# Editing a nanobody against a Gemmobacter DUF6455 protein

The target is a DUF6455 domain-containing protein from Gemmobacter, possibly just one domain of it.

Target sequence: MLANPRTQAHIQLMTRMARVVGADLDHLGDAEWSVALERCCACANPGSCEDWLDDNSDGAPQPPRFCPNRKLMTAAAG

Starting nanobody: QVQLVESGGSLVQPGGSLRLSCAASGRTSDLIYMGWFRQAPGKEREFVAAINWSRGRTNYADSAKGRFTLSRDNTKNTVYLQMNSLKPDDTAVYYCAAVEYYIRPGLGEFWQYWGQGTQVTVSS

Predicted starting complex, target first:
């Protein structure tokens, strides 16, 4: 089964963000994961997201303020 | 660039047990999940079990809960599926799979890497 390239790209960005901030998204239920992906796919700032991830590849305490999953990622980082 | 090799599929009697192995090689450090799917003749491939590569947390399909145990050997880049109380309905080709992204493990559509499969047959 094939996901479209845009959806795949956002799954990758979401995973990269989780790694940078130390979030464990494995604990999300199906509904929460779907909402998180929808937020990421609707995000107006994918280029800024990529730039931020490149600049913060060693880690950060929380996502950038523009990230629509900022609260979710911060909570999942525990 | 991850390669997966399954082993351990065999013919077994109902009520019996079998352990499947999947060895991962290549660049495994970014894996988030490894797991097992199965496909019986004439049926769609279905999720069996997944383990979070780094944390060891497992998820099981309802058909596997209580009978199958997924575990990993950190020193060998290998996961094991211990299958107990086997039934004829468990007959299938079992596929190892792995993925580098956070996904919903029970849905096969985002899994990246797949083995060639190992046949499990449960018959009198």

The target's site includes its N-terminal Met1 to Ala3, a helical face from Thr7 to Arg19, and a stretch from Ala23 to Ser34 that mixes acidic and hydrophobic side chains. The nanobody, our binder, approaches with its three binding loops, CDR1 to CDR3. Numbering is sequential along each chain and follows no antibody scheme.

All structures and effects on binding here are computational predictions, with nothing measured. Each round edits the current lead, the best design so far.

## Round 1: Y33D + N52S

What happens if binder Tyr33 in CDR1 becomes aspartate and Asn52 in CDR2 becomes serine?

Prediction: The variant ranks far lower and is dropped. Tyr33 rests against target Asp26 and hydrogen-bonds to it, while Asn52 only grazes target Asp24 and Asp26. The variant has no reliable placement. Repulsion between the new aspartate and Asp26 is plausible, but the serine may contribute too.

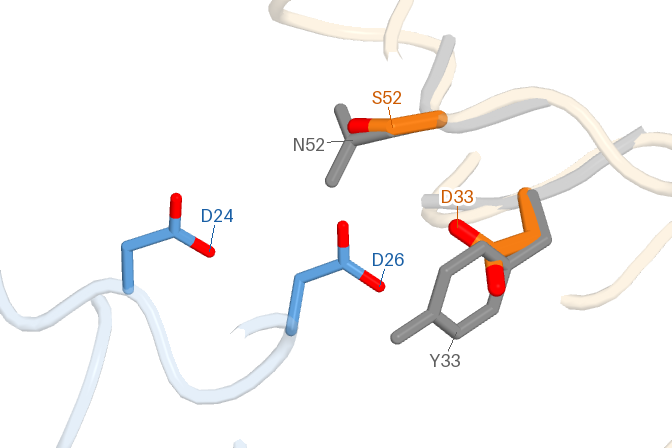
Y33D + N52S overlaid on the earlier pose, with old side chains gray, new ones orange, and target Asp24 and Asp26 blue. Dashes in these pictures mark polar contacts in a single prediction; the text counts only contacts that most of the models share.

## Round 2: E109G + Q112N

How does CDR3 respond to glycine in place of Glu109 and asparagine in place of Gln112?

Prediction: The pair is predicted to be tolerated, ranking about level, and the starting design stays. Glu109 lies against target Met1, whereas glycine merely brushes target Gln8. Neither residue at binder position 112 makes a lasting contact. The Met1 contact therefore seems dispensable.

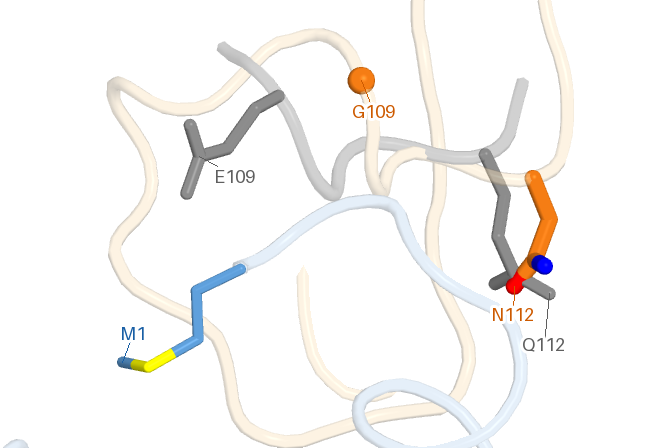
E109G + Q112N, shown with target Met1.

## Round 3: Y33K + I103L

What if binder Tyr33 becomes lysine and Ile103 in CDR3 becomes leucine?

Prediction: A large predicted loss follows. Lysine might seem a natural partner for target Asp26, but it lacks the flat ring that tyrosine lays against that residue. Ile103 only skims target Ile11 and Trp33, though its branching could help shape the loop. With no trustworthy complex for the variant, either explanation remains open.

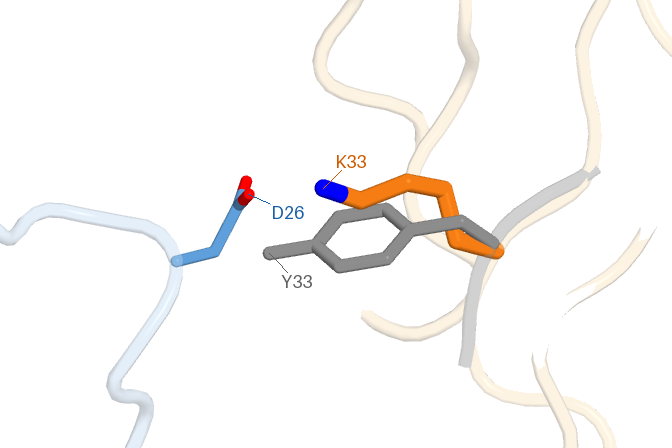
Y33K overlaid on the earlier pose beside target Asp26.

## Round 4: Y101T + Y102A

What comes of changing CDR3's Tyr101 to threonine and Tyr102 to alanine?

Prediction: This is predicted to be severely damaging. Tyr101 sits against target Ile11 and Gln12, hydrogen-bonding to the latter. Tyr102 spans target Thr15, Ala18, Asp24, Leu25 and Asp26, and its backbone hydrogen-bonds to Thr15 and Trp33. The variant's placement is uncertain, probably because two small side chains cannot cover the surface of two rings.

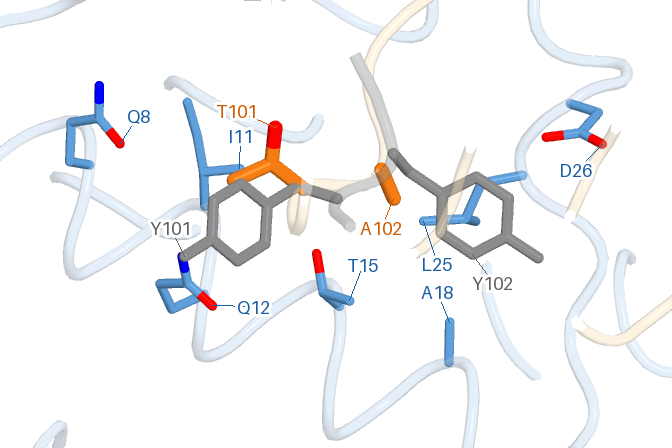
Y101T + Y102A with target Gln8, Ile11, Gln12, Thr15, Ala18, Leu25 and Asp26.

## Round 5: N52Y + I103W

How does the binder fare with tyrosine replacing Asn52 and tryptophan replacing Ile103?

Prediction: It ranks far below the current lead. Both original residues touch the target lightly, Asn52 at the acidic patch and Ile103 at a hydrophobic one. Light contact need not mean spare room, and the rings may crowd the interface, although no dependable structure confirms this.

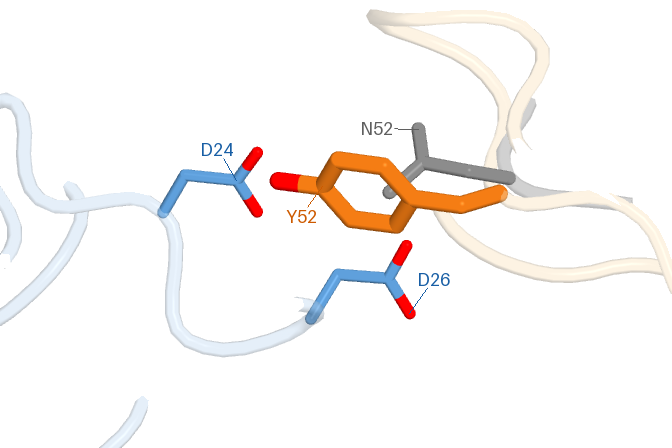
N52Y overlaid on the earlier pose near target Asp24 and Asp26.

## Round 6: R55K + Y101N

What if Arg55 in CDR2 becomes lysine and Tyr101 in CDR3 becomes asparagine?

Prediction: The variant ranks higher and becomes the current lead. Lys55 keeps the salt bridge to target Asp24 without arginine's additional packing. Asn101 lies against target Ile11 and Thr15, giving up tyrosine's contacts with Gln12.

Elsewhere, binder Asn52 gains a hydrogen bond to target Asp26, while binder Glu109 meets target Leu2 and forms a backbone-to-backbone hydrogen bond with Ala3. The binder may be settling more snugly overall, and neither edit can take sole credit.

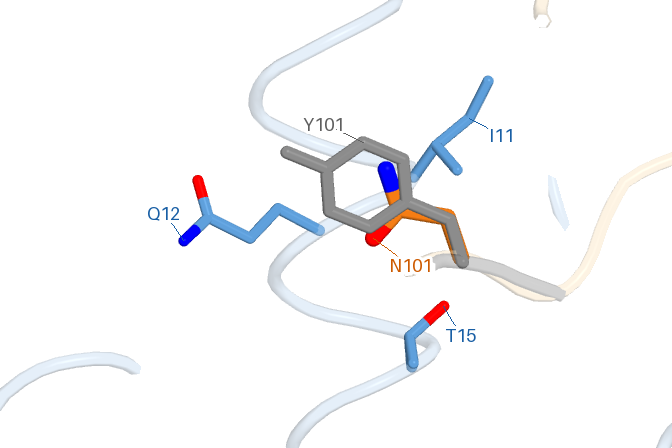
Y101N with target Ile11, Gln12 and Thr15.

## Round 7: D30F + Y33V

What is the effect of making CDR1 more hydrophobic, with phenylalanine for Asp30 and valine for Tyr33?

Prediction: The predicted loss is large. Binder Asp30 hydrogen-bonds to target Arg19 through its backbone. Phenylalanine could in principle keep that bond, but it removes a negative charge near the arginine. Valine cannot supply tyrosine's hydrogen bond to target Asp26. Either change could explain why no convincing complex emerges.

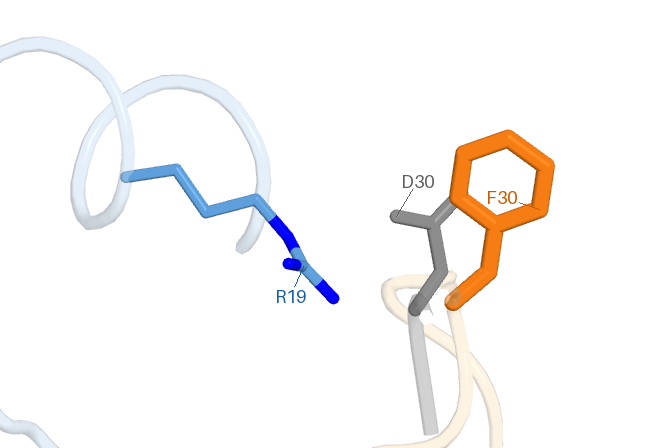
D30F overlaid on the earlier pose beside target Arg19.

## Round 8: Y102G + F110I

Where does the design rank when CDR3's Tyr102 becomes glycine and Phe110 becomes isoleucine?

Prediction: It ranks much lower. Glycine removes the side chain nestled among target Thr15, Ala18, Leu25 and Asp26, and may loosen a backbone that makes hydrogen bonds. Isoleucine replaces the ring lying against target Ala3, Ile11 and Trp33. The new contacts are uncertain, but lost aromatic packing is a likely cause.

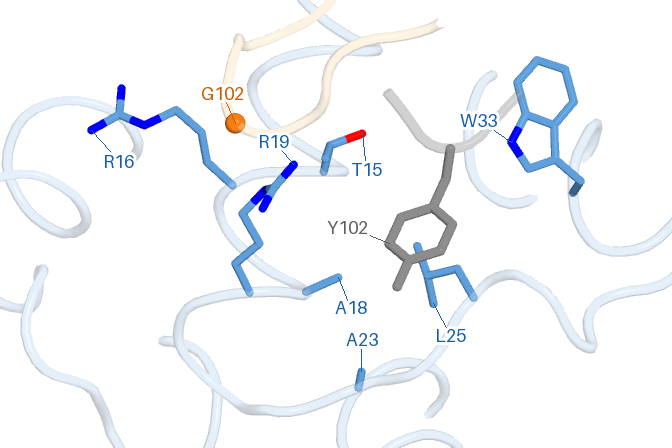
Y102G overlaid on the earlier pose with target Thr15, Arg16, Ala18, Arg19, Ala23, Leu25 and Trp33.

## Round 9: Y33N + N101S

What do two small polar residues do, asparagine for binder Tyr33 and serine for Asn101?

Prediction: Together they are predicted to be very damaging. Asparagine can hydrogen-bond but may not reach target Asp26, and serine offers less surface to target Ile11 and Thr15. The variant cannot be placed reliably. Acidic, basic, hydrophobic and polar replacements of Tyr33 now all accompany losses, suggesting that the ring matters, though each comes with a second edit.

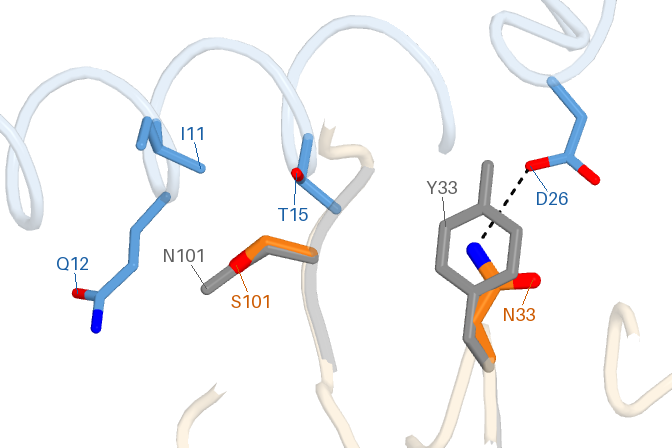
Y33N + N101S with target Ile11, Gln12, Thr15 and Asp26.

## Round 10: E100S + R104G

What follows when CDR3 gives up two charges, with Glu100 becoming serine and Arg104 glycine?

Prediction: The result is a steep predicted loss. Glu100 hydrogen-bonds to target Arg19 through its backbone, which serine could also do. Arg104 stretches along target Asp30 and Trp33 and hydrogen-bonds to Ser34, a reach glycine lacks. That makes R104G the likelier cause, but the edits are not separated and the variant's pose is unresolved.

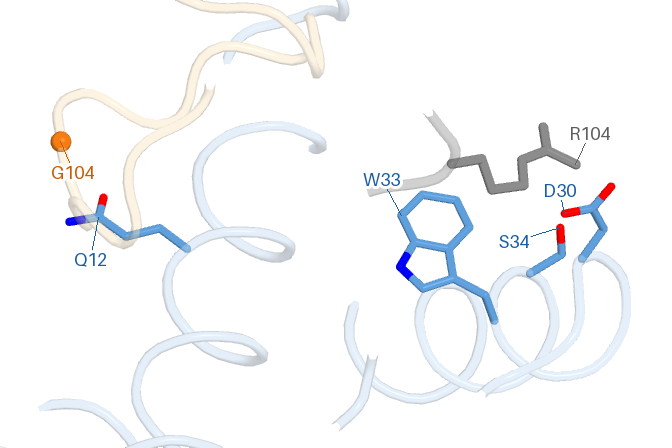
R104G overlaid on the earlier pose with target Gln12, Asp30, Trp33 and Ser34.

## Round 11: I103Y + E109Y

How does CDR3 take to tyrosines in place of both Ile103 and Glu109?

Prediction: The design ranks far lower. Ile103 lightly touches target Ile11 and Trp33, while Glu109 sits against target Leu2 and Ala3, pairing backbones with the latter. Bulky rings might disturb that arrangement, but there is no credible pose to check.

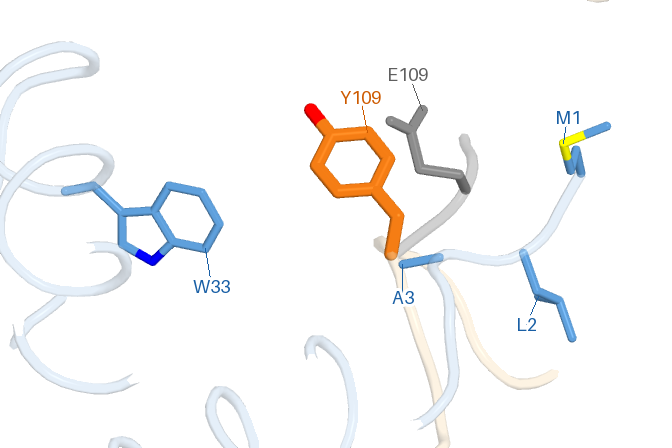
E109Y overlaid on the earlier pose with target Met1, Leu2, Ala3 and Trp33.

## Round 12: R57S + E109V

What if Arg57 in CDR2 becomes serine and Glu109 in CDR3 becomes valine?

Prediction: This pair is predicted to be strongly damaging. Arg57 forms a salt bridge with target Asp26 and a hydrogen bond with His27, and serine has neither its charge nor its length. Valine branches close to the backbone and might hinder pairing with target Ala3. Both are inferences, since the variant finds no well-defined position.

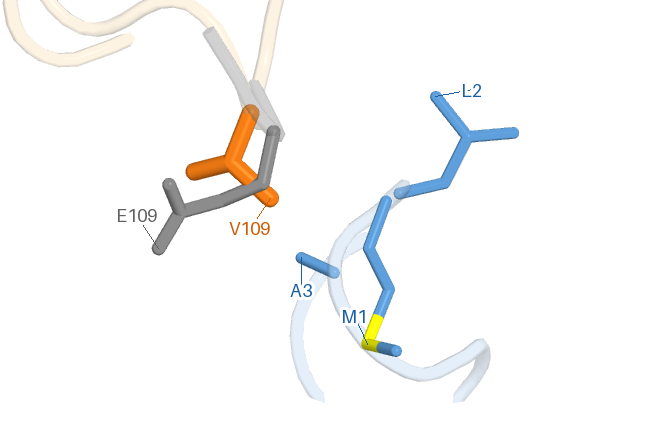
E109V overlaid on the earlier pose with target Met1, Leu2 and Ala3.

## Round 13: R57H + Y102W

How do histidine for binder Arg57 and tryptophan for Tyr102 compare with the current lead?

Prediction: They bring a large predicted loss. His57 hydrogen-bonds to target Asp26, but the salt bridge and the bond to His27 disappear. Trp102 keeps the backbone bonds to target Thr15 and Trp33, yet trades contact with Ala18 for Asp24. Binder Tyr33 also stops resting against Asp26. A poorer fit around that aspartate may be responsible, even though many contacts survive.

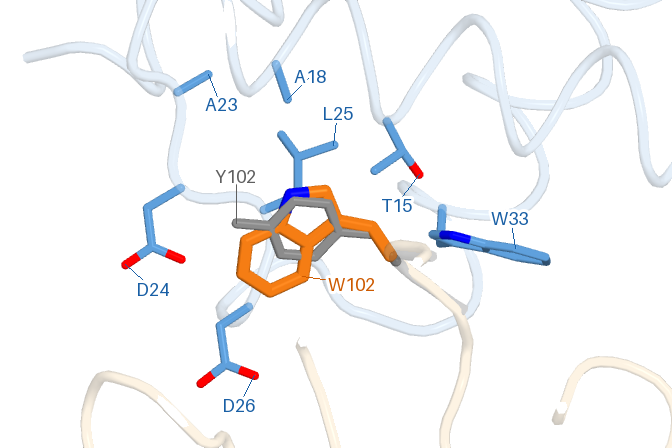
Y102W with target Thr15, Ala18, Ala23, Asp24, Leu25, Asp26 and Trp33.

## Round 14: G106S + L107I

What happens when CDR3's Gly106 becomes serine and Leu107 becomes isoleucine?

Prediction: The pair is predicted to be advantageous, and both edits join the current lead. Neither position holds a persistent target contact before or after, so contacts do not explain the gain. Both new residues restrict the backbone more than the old ones and might steady the loop.

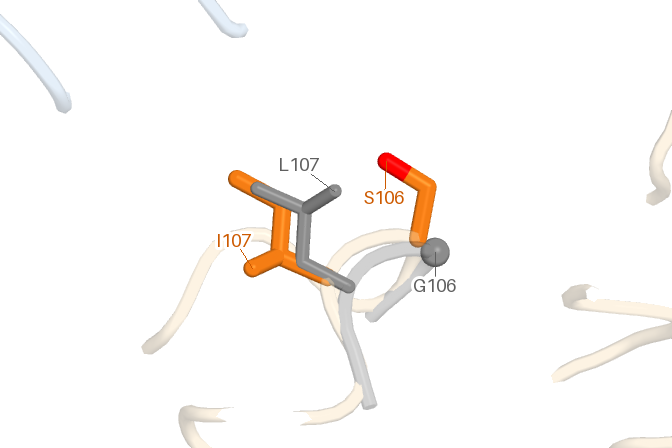
G106S + L107I, with no target residue near enough to draw.

## Round 15: K55S + V99T

What comes of serine for Lys55 in CDR2 and threonine for Val99 in CDR3?

Prediction: There is a predicted gain, and both edits are kept. Ser55 gives up the salt bridge to target Asp24 and only brushes Asp26, so that bridge appears unnecessary. Position 99 has no lasting target contact with either residue, but binder Ile32 now leans on target Arg19. A small shift in the loops, from either edit, may account for the gain.

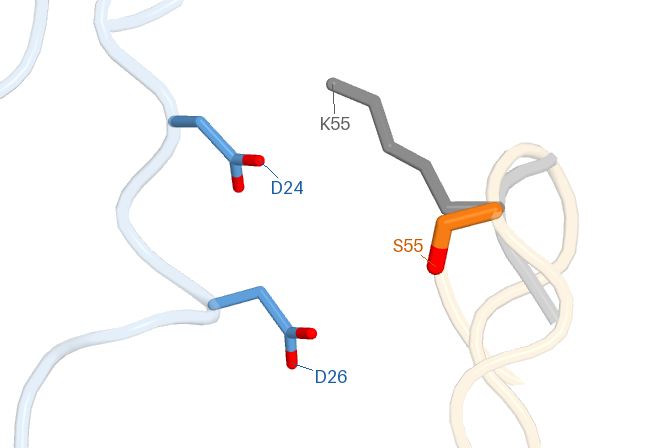
K55S with target Asp24 and Asp26.

## Round 16: N101L + R104W

What if CDR3 takes leucine for Asn101 and tryptophan for Arg104?

Prediction: The variant ranks far lower and is dropped. In the current lead, Asn101 meets target Ile11 and Gln12. Arg104 lies along target Asp30 and Trp33, with a salt bridge to Asp30 and a hydrogen bond to Ser34. Tryptophan cannot replace that charge, and leucine may suit the partly polar patch less well. No reliable complex is available to distinguish these explanations.

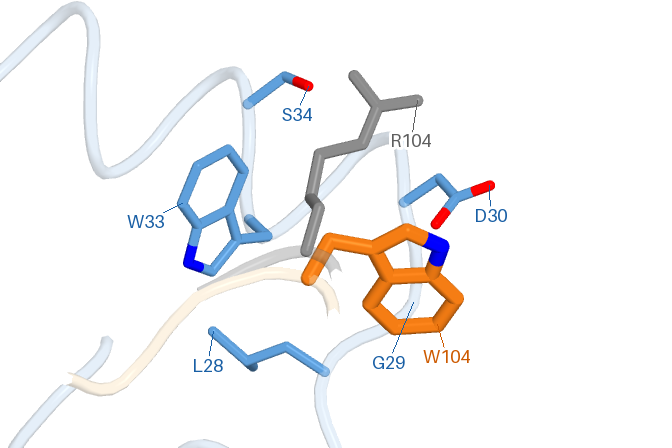
R104W overlaid on the earlier pose with target Leu28, Gly29, Asp30, Trp33 and Ser34.

## The resulting design and what the target favors

The best design comes from round 15 and carries R55S + V99T + Y101N + G106S + L107I relative to the start. It ranks far higher than the starting nanobody, and its interface is predicted with confidence.

Final sequence: QVQLVESGGSLVQPGGSLRLSCAASGRTSDLIYMGWFRQAPGKEREFVAAINWSSGRTNYADSAKGRFTLSRDNTKNTVYLQMNSLKPDDTAVYYCAATENYIRPSIGEFWQYWGQGTQVTVSS

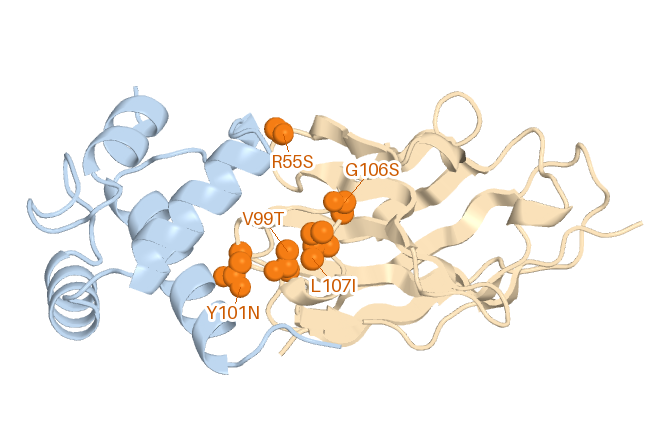
The whole final complex, with the target pale blue, the binder pale orange and side chains that differ from the start as orange spheres.

The predictions favor surrounding target Asp26 with a tyrosine at binder position 33, a compact hydrogen-bonding asparagine at 52 and a positive arginine at 57. In CDR3, they favor Tyr102 between target Thr15 and Asp26, the long, charged Arg104 across target Asp30 and Trp33, and aromatic Phe110 against target Ala3, Ile11 and Trp33. Backbone hydrogen bonds complete the modelled interface, linking binder Asp30 and Glu100 to target Arg19, and binder Glu109 to target Ala3.

Smaller polar residues can serve at binder positions 55 and 101, and loop positions outside the contact surface can offer predicted gains. The predictions argue against replacing Tyr33 or Tyr102, removing the charge at 57 or 104, and adding large rings at 52, 103 or 109. Because every edit comes in a pair, these preferences for single positions remain inferences, best supported for the two tyrosines.